# Side-chain swaps in a minibinder against an alphaproteobacterial transporter

The target is a transporter from Alphaproteobacteria.

Target sequence: MGSNRWSVAVQPGFLFNITPKWSVDLGGDVTIYGHNRHGLGGVEVEKDASYTALGWVNYNASDKTMFSAGATASWGGAETVGSIKGADVESTTVRAAWSQMLNPTTQFLMEVGHDVDAQNTFKRDTTLTLRLAKFF

Starting binder sequence: EEVEFLTAAQVRKVLAENPMSPVLQHIAEREAEDPNVRLVGPVGLRIRRGNGEFFFFVQLFEERDQ

Predicted starting complex, target first:
Amino acid sequence: MGSNRWSVAVQPGFLFNITPKWSVDLGGDVTIYGHNRHGLGGVEVEKDASYTALGWVNYNASDKTMFSAGATASWGGAETVGSIKGADVESTTVRAAWSQMLNPTTQFLMEVGHDVDAQNTFKRDTTLTLRLAKFF
Amino acid sequence: EEVEFLTAAQVRKVLAENPMSPVLQHIAEREAEDPNVRLVGPVGLRIRRGNGEFFFFVQLFEERDQ
């Protein structure tokens, strides 16, 4: 019975150390979706390609401490159900992050993000993310 | 400069070894974004140059209709 919908994400990235303390991360994500008769009653559902661009400037205060600021912009991804096309979604989020190695194998991350542009979607939201990660 | 083609295991290793890189963490989070979607074999390309590194990853996702 089941039918699959596939998608392919192509994700270029560029990491560049400007100085020993300053670096830049640039990245992208282009996701392409396959066509698939996955609707109730056999209605065809299609999705336009989705795009994401992101960039970060990082300050390495020490070998253990990094502060970053960046932005993520996304657009595209409109869905069409039968003959009815939905709207593209556009979103831009600015972020700031503190990354701290607590010991050689443990990382703490705190990130604050804020939506600054949200067309065809409701959101002027602020998020806080806390993460503790262990590496072996 | 060095060009290296990456298998799925090597892509995952690069992502795990670079926890402080915001761009690489975006790629890692994309893999885990939807638990109903199965990732089918990421592959990658990595080009190393002096002060920087250029990469290009391709991920294939398959959604099960259940």
């Amino acid at each position: 019975m089941g039918s699959n919908r596939w998608s392919v994400a192509v994700q270029p990235g560029f990491l560049f150390n400007i100085t020993p303390k300053w670096s830049v991360d640039l990245g992208g994500d282009v996701t392409i979706y396959g066509h698939n008769r996955h609707g109730l009653g056999g209605v065809e559902v299609e999705k336009d390609a989705s795009y994401t661009a992101l960039g970060w400037v990082n300050y390495n205060a020490s070998d253990k401490t990094m502060f970053s600021a960046g932005a993520t912009a996304s657009w595209g991804g409109a869905e069409t159900v039968g003959s009815i096309k939905g709207a593209d979604v556009e979103s831009t989020t600015v972020r700031a992050a503190w990354s701290q190695m607590l010991n050689p194998t443990t990382q703490f991350l705190m990130e604050v993000g804020h939506d600054v542009d949200a067309q065809n979607t409701f959101k002027r939201d602020t998020t806080l993310t806390l993460r503790l990660a262990k590496f072996f | 400069e060095e060009v290296e083609f990456l298998t799925a295991a090597q892509v995952r290793k690069v992502l795990a070894e670079n926890p402080m890189s915001p761009v690489l963490q975006h790629i890692a989070e994309r893999e885990a974004e939807d638990p109903n979607v199965r990732l089918v074999g990421p592959v990658g390309l990595r080009i190393r140059r002096g002060n920087g590194e250029f990469f290009f990853f391709v991920q294939l996702f398959e959604e099960r209709d259940q």

Every structure and change in binding described here is a computational prediction, not an experimental observation.

## Round 1: I27->T/G52->R/R64->Q

Binder I27, in helix 2, rests against target Q11. G52, in strand 4, grazes target L15 and F16, and loop residue R64 grazes target N4. Computed binding goes up with the swaps, and this variant becomes the working design.

T27 adds a hydrogen bond to Q11, R52 lies against target F14 and F16, and Q64 stays peripheral. The new bond and arginine's long chain covering aromatic rings may both contribute.

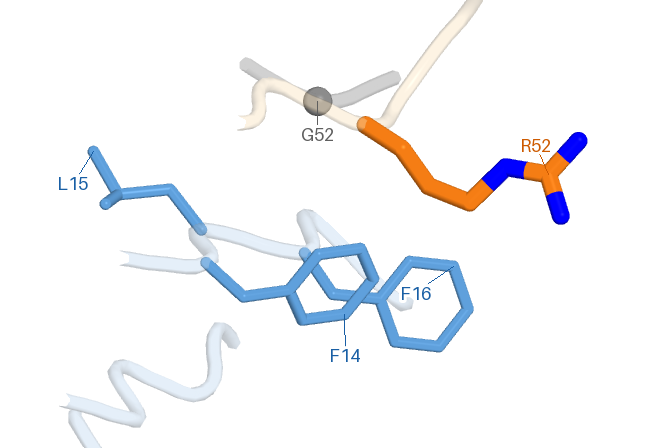
G52->R beside target F14, L15 and F16, with the old side chain gray, the new one orange and target residues blue. The close-ups each come from a single predicted structure, whose polar contacts are dashed; only those that persist from model to model count as bonds in the text.

## Round 2: A16->L/E53->L/F56->R/L60->V

In the binder's strand, E53 pairs backbones with target L15, F56 covers target V10 and P12, and L60 skims target S7 and V8. Helical A16 brushes target F135. The predicted effect is strongly negative, and the swaps are dropped.

No reliable pose emerges. Placing arginine's charge against a nonpolar patch is one possible cause.

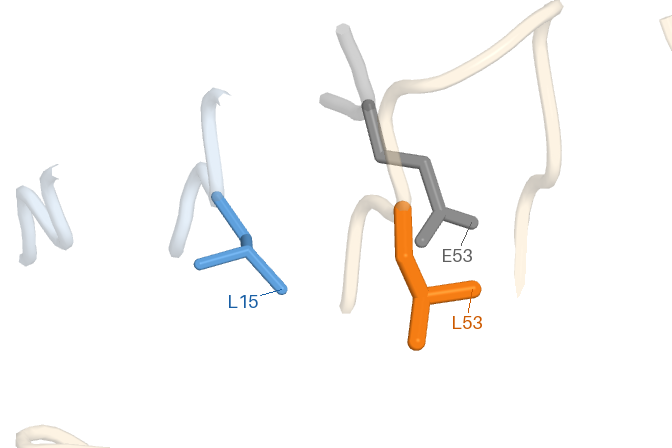
E53->L beside target L15.

## Round 3: F55->H/F56->H/E62->Q

Binder F55 pairs with target G13 and touches L15, while F56 meets target V10 and P12. E62 hydrogen-bonds to target N4 and touches W6. The variant comes out far behind in the prediction and is set aside.

Its placement is uncertain, but polar histidines plausibly serve this greasy surface less well than phenylalanines.

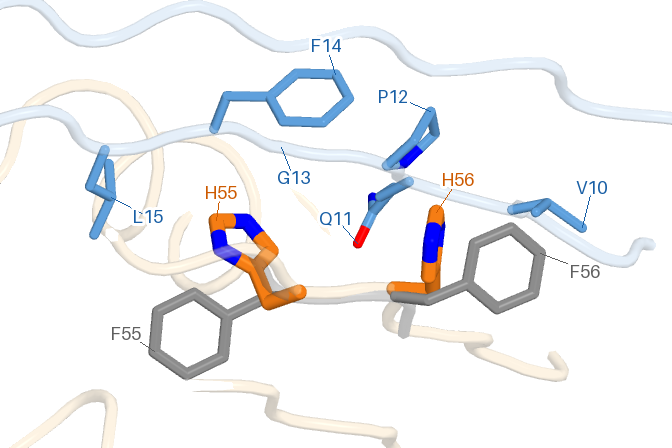
F55->H/F56->H along target V10 through L15.

## Round 4: V23->L/E53->W/F56->L/D65->M

Binder V23, in helix 2, sits on target D25, L26 and G27. E53 pairs with target L15, F56 covers target V10 and P12, and tail residue D65 touches target M1 and S3. Computed binding goes down, so the working design stands.

L23 leaves L26 and G27 for target G13, L15 and L54, and W53 leans on L15. L56 loses V10 and M65 loses M1. The new packing apparently fails to repay the losses.

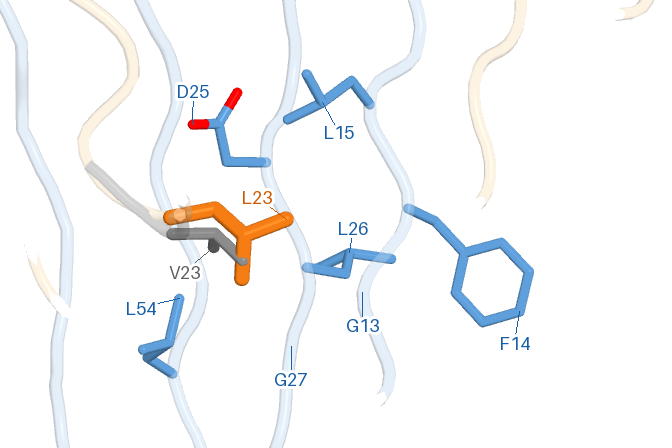
V23->L among target G13, L15, D25, L26, G27 and L54.

## Round 5: L24->F/F57->L/Q64->N

Binder L24, in helix 2, touches target L15, strand residue F57 pairs with target Q11, and Q64 grazes target N4. The combination is computed to be unfavorable and is not kept.

L57 preserves the pairing and N64 remains marginal, but F24 finds no lasting contact. Binder V23 also loses its hydrogen bond to target D25, suggesting that the neighboring ring may disturb the helix's seating.

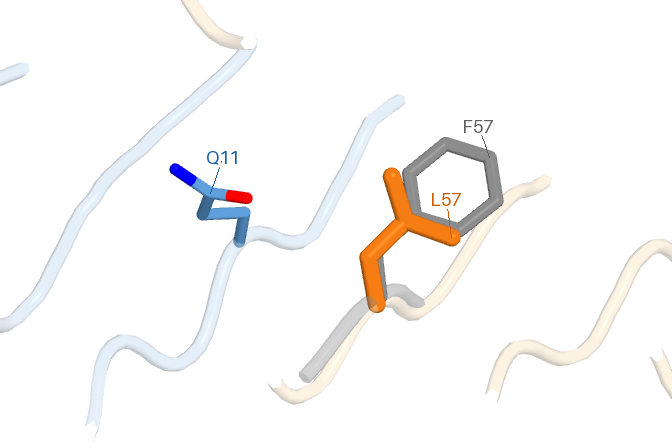
F57->L beside target Q11.

## Round 6: F57->D/F61->H/D65->I

Binder F57 and F61 pair backbones with target Q11 and S7, and D65 touches target M1 and S3. Computed binding goes down sharply, leaving the working design unchanged.

The complex cannot be modelled with confidence. Aspartate is a poor strand former and may undermine pairing even where the bonds belong to the backbone.

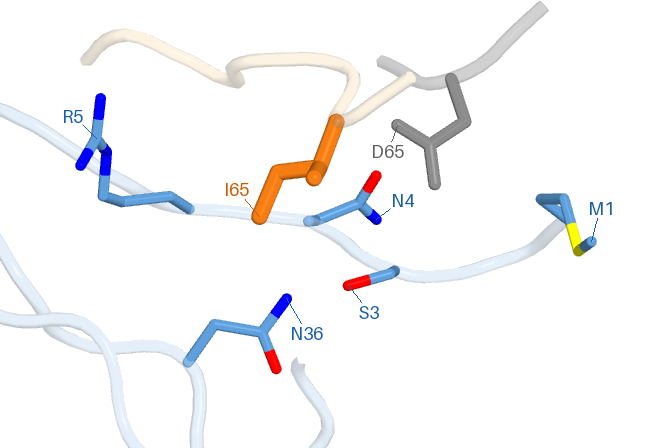
D65->I, overlaid on the earlier pose, near target M1, S3, N4, R5 and N36.

## Round 7: V23->A/T27->H/Q64->R

Binder V23 covers target D25 through G27, T27 hydrogen-bonds to target Q11, and Q64 brushes target N4. This set comes out far behind in the prediction and is discarded.

There is no dependable pose to inspect. Since R64 merely restores the starting residue, suspicion falls on the helix, where alanine could leave a gap and histidine could crowd its neighbors.

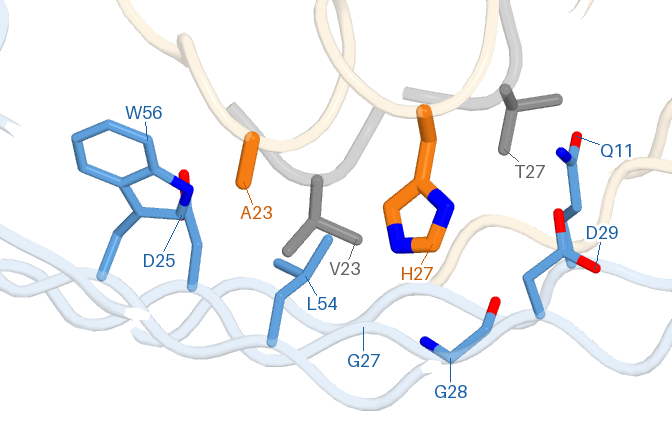
V23->A/T27->H near target Q11, D25, G27, D29 and L54.

## Round 8: M20->L/H26->R/T27->E

Binder loop residue M20 spans target K64 through M66 and S99 through M101. H26 hydrogen-bonds to target D29 and touches L54, while T27 bonds to target Q11. The predicted effect is negative, and the working design stays.

The new contacts are uncertain. Branched leucine may lack methionine's flexible reach.

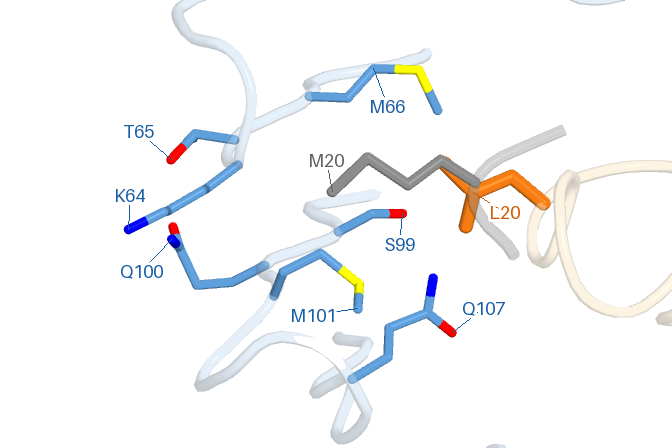
M20->L, overlaid on the earlier pose, near target K64 through M66 and S99 through M101.

## Round 9: P19->S/H26->Y/E31->M/F54->L

Binder loop residue P19 touches target M101 and F135, and its backbone bonds to target Q107. H26 meets target D29 and L54, binder F54 touches target P12, and helical E31 has no regular partner. Computed binding goes up substantially, and all four swaps enter the working design.

S19 adds a side-chain hydrogen bond to Q107. Y26 retains the D29 bond and reaches target T52. Binder L54 lies on target F14, M31 remains unengaged, and T27 leaves target Q11. Serine's hydroxyl and tyrosine's larger ring are plausible contributors, though neither is tested alone.

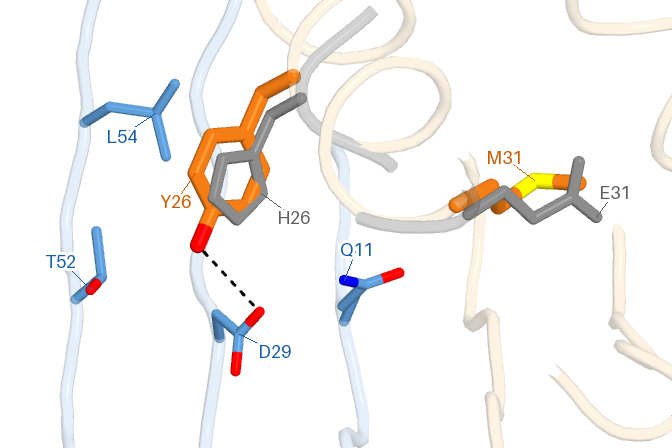
H26->Y/E31->M with target Q11, D29, T52 and L54.

## Round 10: E53->F/F61->D/D65->H

Binder E53 and F61 pair with target L15 and S7, while D65 touches target G2 and bonds to the S3 backbone. The swaps are computed to be highly unfavorable and are left behind.

No trustworthy pose results. As in round 6, aspartate within the strand may be a liability.

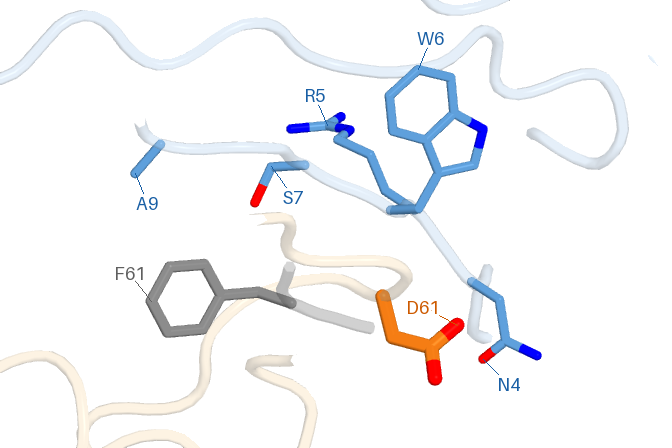
F61->D, overlaid on the earlier pose, near target N4 through S7 and A9.

## Round 11: M20->A/L54->K/F55->W

Binder M20 fills the patch around target M66, S99 and M101. Binder L54 touches target F14, and F55 meets target G13 and L15. Computed binding goes down steeply, and nothing is carried forward.

A20 only skims its patch, probably leaving empty space. K54 still touches F14, whereas W55 stays with G13 but loses L15.

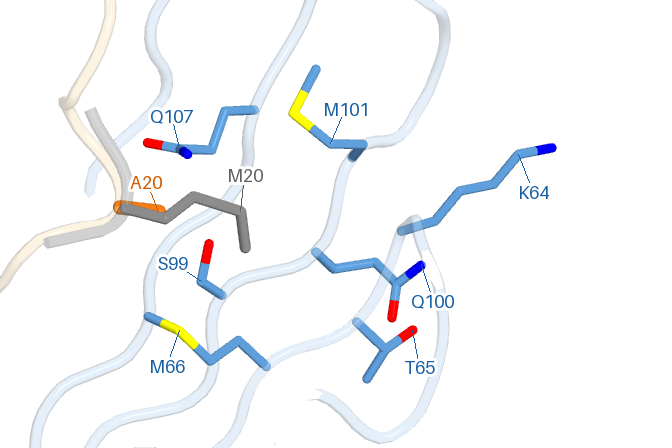
M20->A near target K64 through M66, S99 through M101 and Q107.

## Round 12: R30->K/L54->W/F57->W

Binder R30, in helix 2, forms a salt bridge with target D29 and a hydrogen bond with T31. Binder L54 touches target F14, and F57 pairs with target Q11. The variant comes out behind in the prediction and is dropped.

All those interactions survive, with extra packing from K30 and W57, although binder D65 leaves target G2. The contacts do not readily explain the decline.

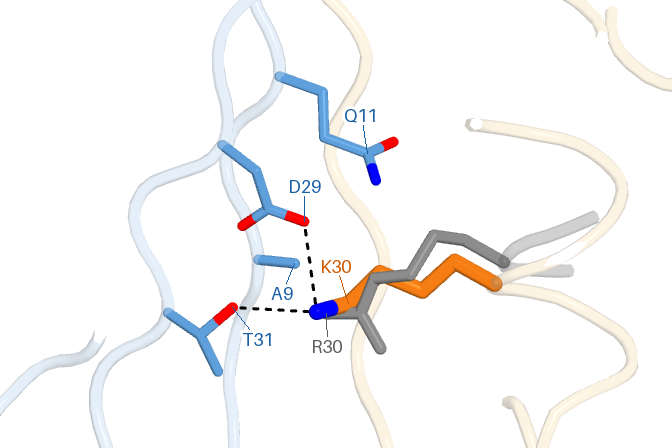
R30->K near target A9, Q11, D29 and T31.

## Round 13: Q25->V/F56->V/V58->S/L60->K

Binder Q25, in helix 2, brushes target Q107, L109 and R131. F56 rests on target P12, while V58 and L60 skim the target strand from S7 to V10. The predicted effect is large and negative, so the working design holds.

The binder cannot be placed reliably. Stripping hydrophobic bulk from its strand might weaken either the interface or its own fold.

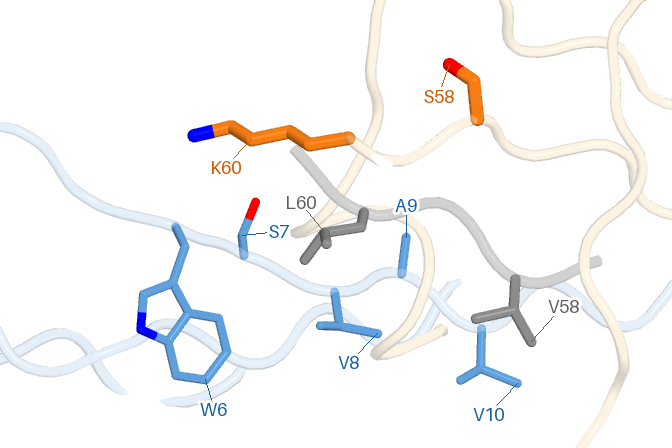
V58->S/L60->K, overlaid on the earlier pose, along target W6 through V10.

## Round 14: T7->D/N18->H/E53->Y

Binder loop residues T7 and N18 make no persistent target contact, and E53 meets target L15 through backbone pairing alone. The variant comes out ahead in the prediction and becomes the working design.

H18 and Y53 both settle against L15, as does binder S21, while D7 remains unengaged. Binder A16 now rests on target F135. Jointly enclosing L15 may help, but a ring at 53 is no guarantee, as rounds 4 and 10 show.

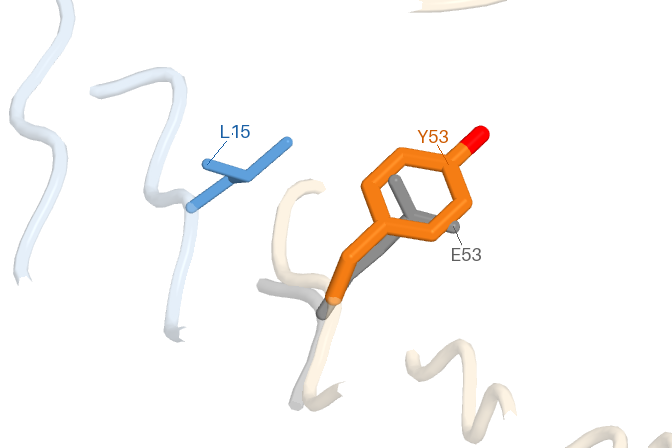
E53->Y beside target L15.

## Round 15: S19->G/F57->V/V58->L

Binder S19 bonds to target Q107 and touches F135. F57 pairs with target Q11, and V58 grazes target V8 through V10. Computed binding goes down markedly, and the swaps are discarded.

G19 retains only its backbone bond, V57 still pairs, and L58 rests on V8. Losing serine's contacts and loosening the loop could be costly, as could removing the ring at 57.

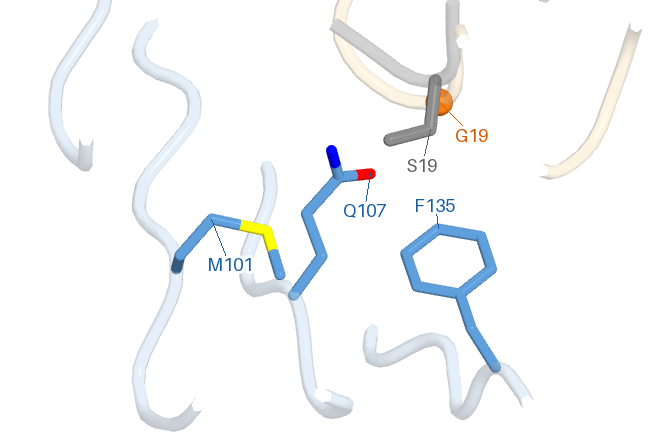
S19->G near target M101, Q107 and F135.

## Round 16: M20->L/Q25->L/F61->Y

Binder M20 contacts target T65, M66, S99 and M101. Q25 now hydrogen-bonds to target Q107, and F61 pairs with target S7. The set is computed to be unfavorable and is not adopted.

Y61 keeps its pairing, but L20 makes only glancing contact, and Q107 loses its bonds to the side chains at binder positions 19 and 25. Leucine again seems a poor substitute for methionine.

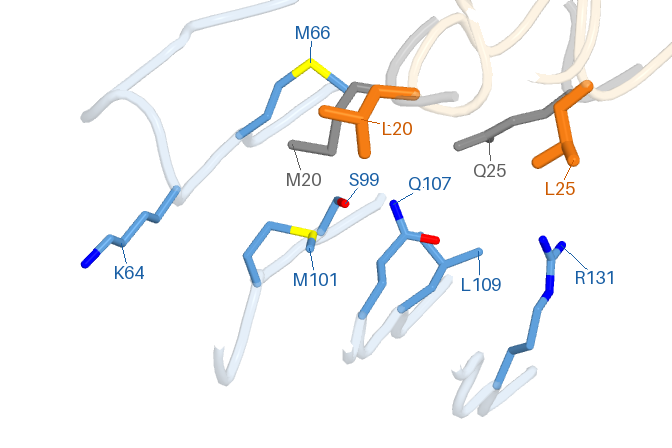
M20->L/Q25->L near target M66, S99, M101, Q107 and R131.

## Round 17: S19->Y/Y26->K/T27->L/D65->H

Binder S19 bonds to target Q107, and Y26 engages target D29, T52 and L54. T27 grazes target Q11, while D65 holds target S3 and N4. The prediction puts this variant far behind the working design, which stays.

Y19 and L27 gain packing, but Y19 lacks serine's side-chain bond and H65 keeps only a backbone bond to N4. K26 loses D29 and T52 and approaches target R95, where like charges probably repel.

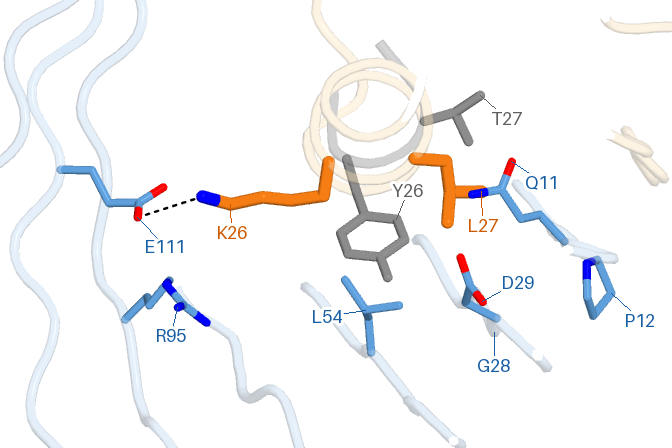
Y26->K/T27->L near target Q11, D29, L54 and R95.

## Round 18: R30->H/N51->L/Y53->W/E63->L

Binder R30 and E63 form salt bridges with target D29 and R5, respectively. Loop residue N51 meets target F16 and N17, and Y53 lies on target L15. The predicted effect is strongly negative, and the swaps are rejected.

H30 only brushes target Q11, and L63 touches R5 without a complementary charge. L51 keeps backbone bonds but loses packing, while W53 preserves the L15 contacts. Losing both salt bridges is a likely cause.

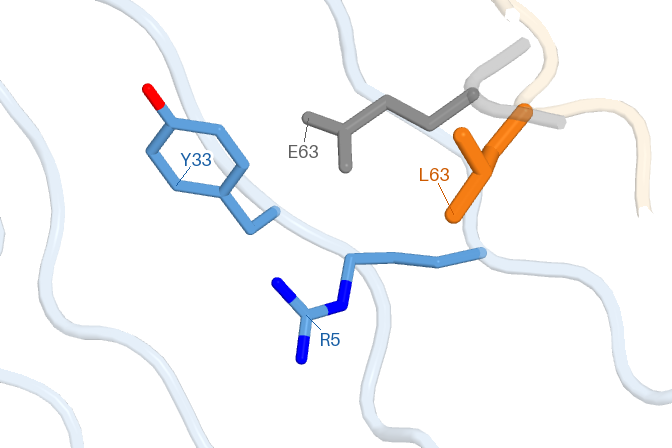
E63->L beside target R5 and Y33.

## The final design and what the target favors

The working design from round 14 is the best overall, far ahead of the start in predicted binding. It combines the swaps of rounds 1, 9 and 14.

Final binder sequence: EEVEFLDAAQVRKVLAEHSMSPVLQYTAERMAEDPNVRLVGPVGLRIRRGNRYLFFFVQLFEEQDQ

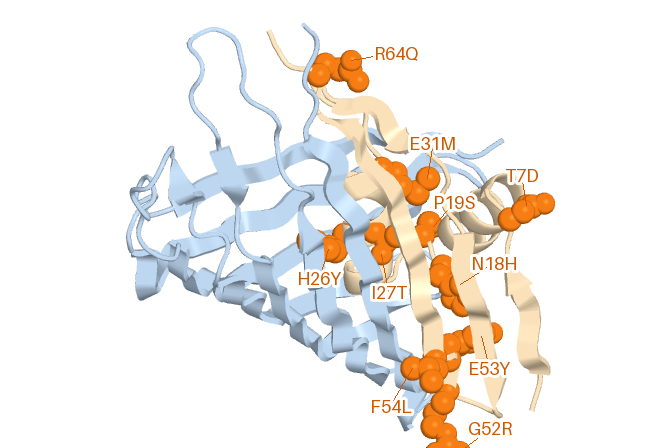
The final complex, with the target pale blue, the binder pale orange and side chains that differ from the start as orange spheres.

Because swaps always come in groups, preferences at single positions are inferences. The predictions favor a binder strand whose positions 53, 55, 57, 59, 61 and 63 pair backbones with the target from L15 to R5. Its side chains are best kept largely hydrophobic, with phenylalanines at 55, 56, 57 and 61. Binder R52 covers target F14 and F16, while H18, Y53 and F55 surround target L15.

In the binder's loop and helix, the predictions favor a small hydrogen-bonding residue at 19 for target Q107, flexible methionine at 20 for the patch around target M66, and compact valine at 23 over target G27. Tyrosine at 26 supplies both packing and a bond to target D29. Binder R30 and E63 provide opposite charges for target D29 and R5.

The predictions argue against shortening binder M20, resizing V23 or enlarging L24, placing a positive charge at 26, replacing the strand's phenylalanines with polar residues, and giving up the salt bridges. Added contacts alone do not ensure better computed binding, particularly when they displace existing ones.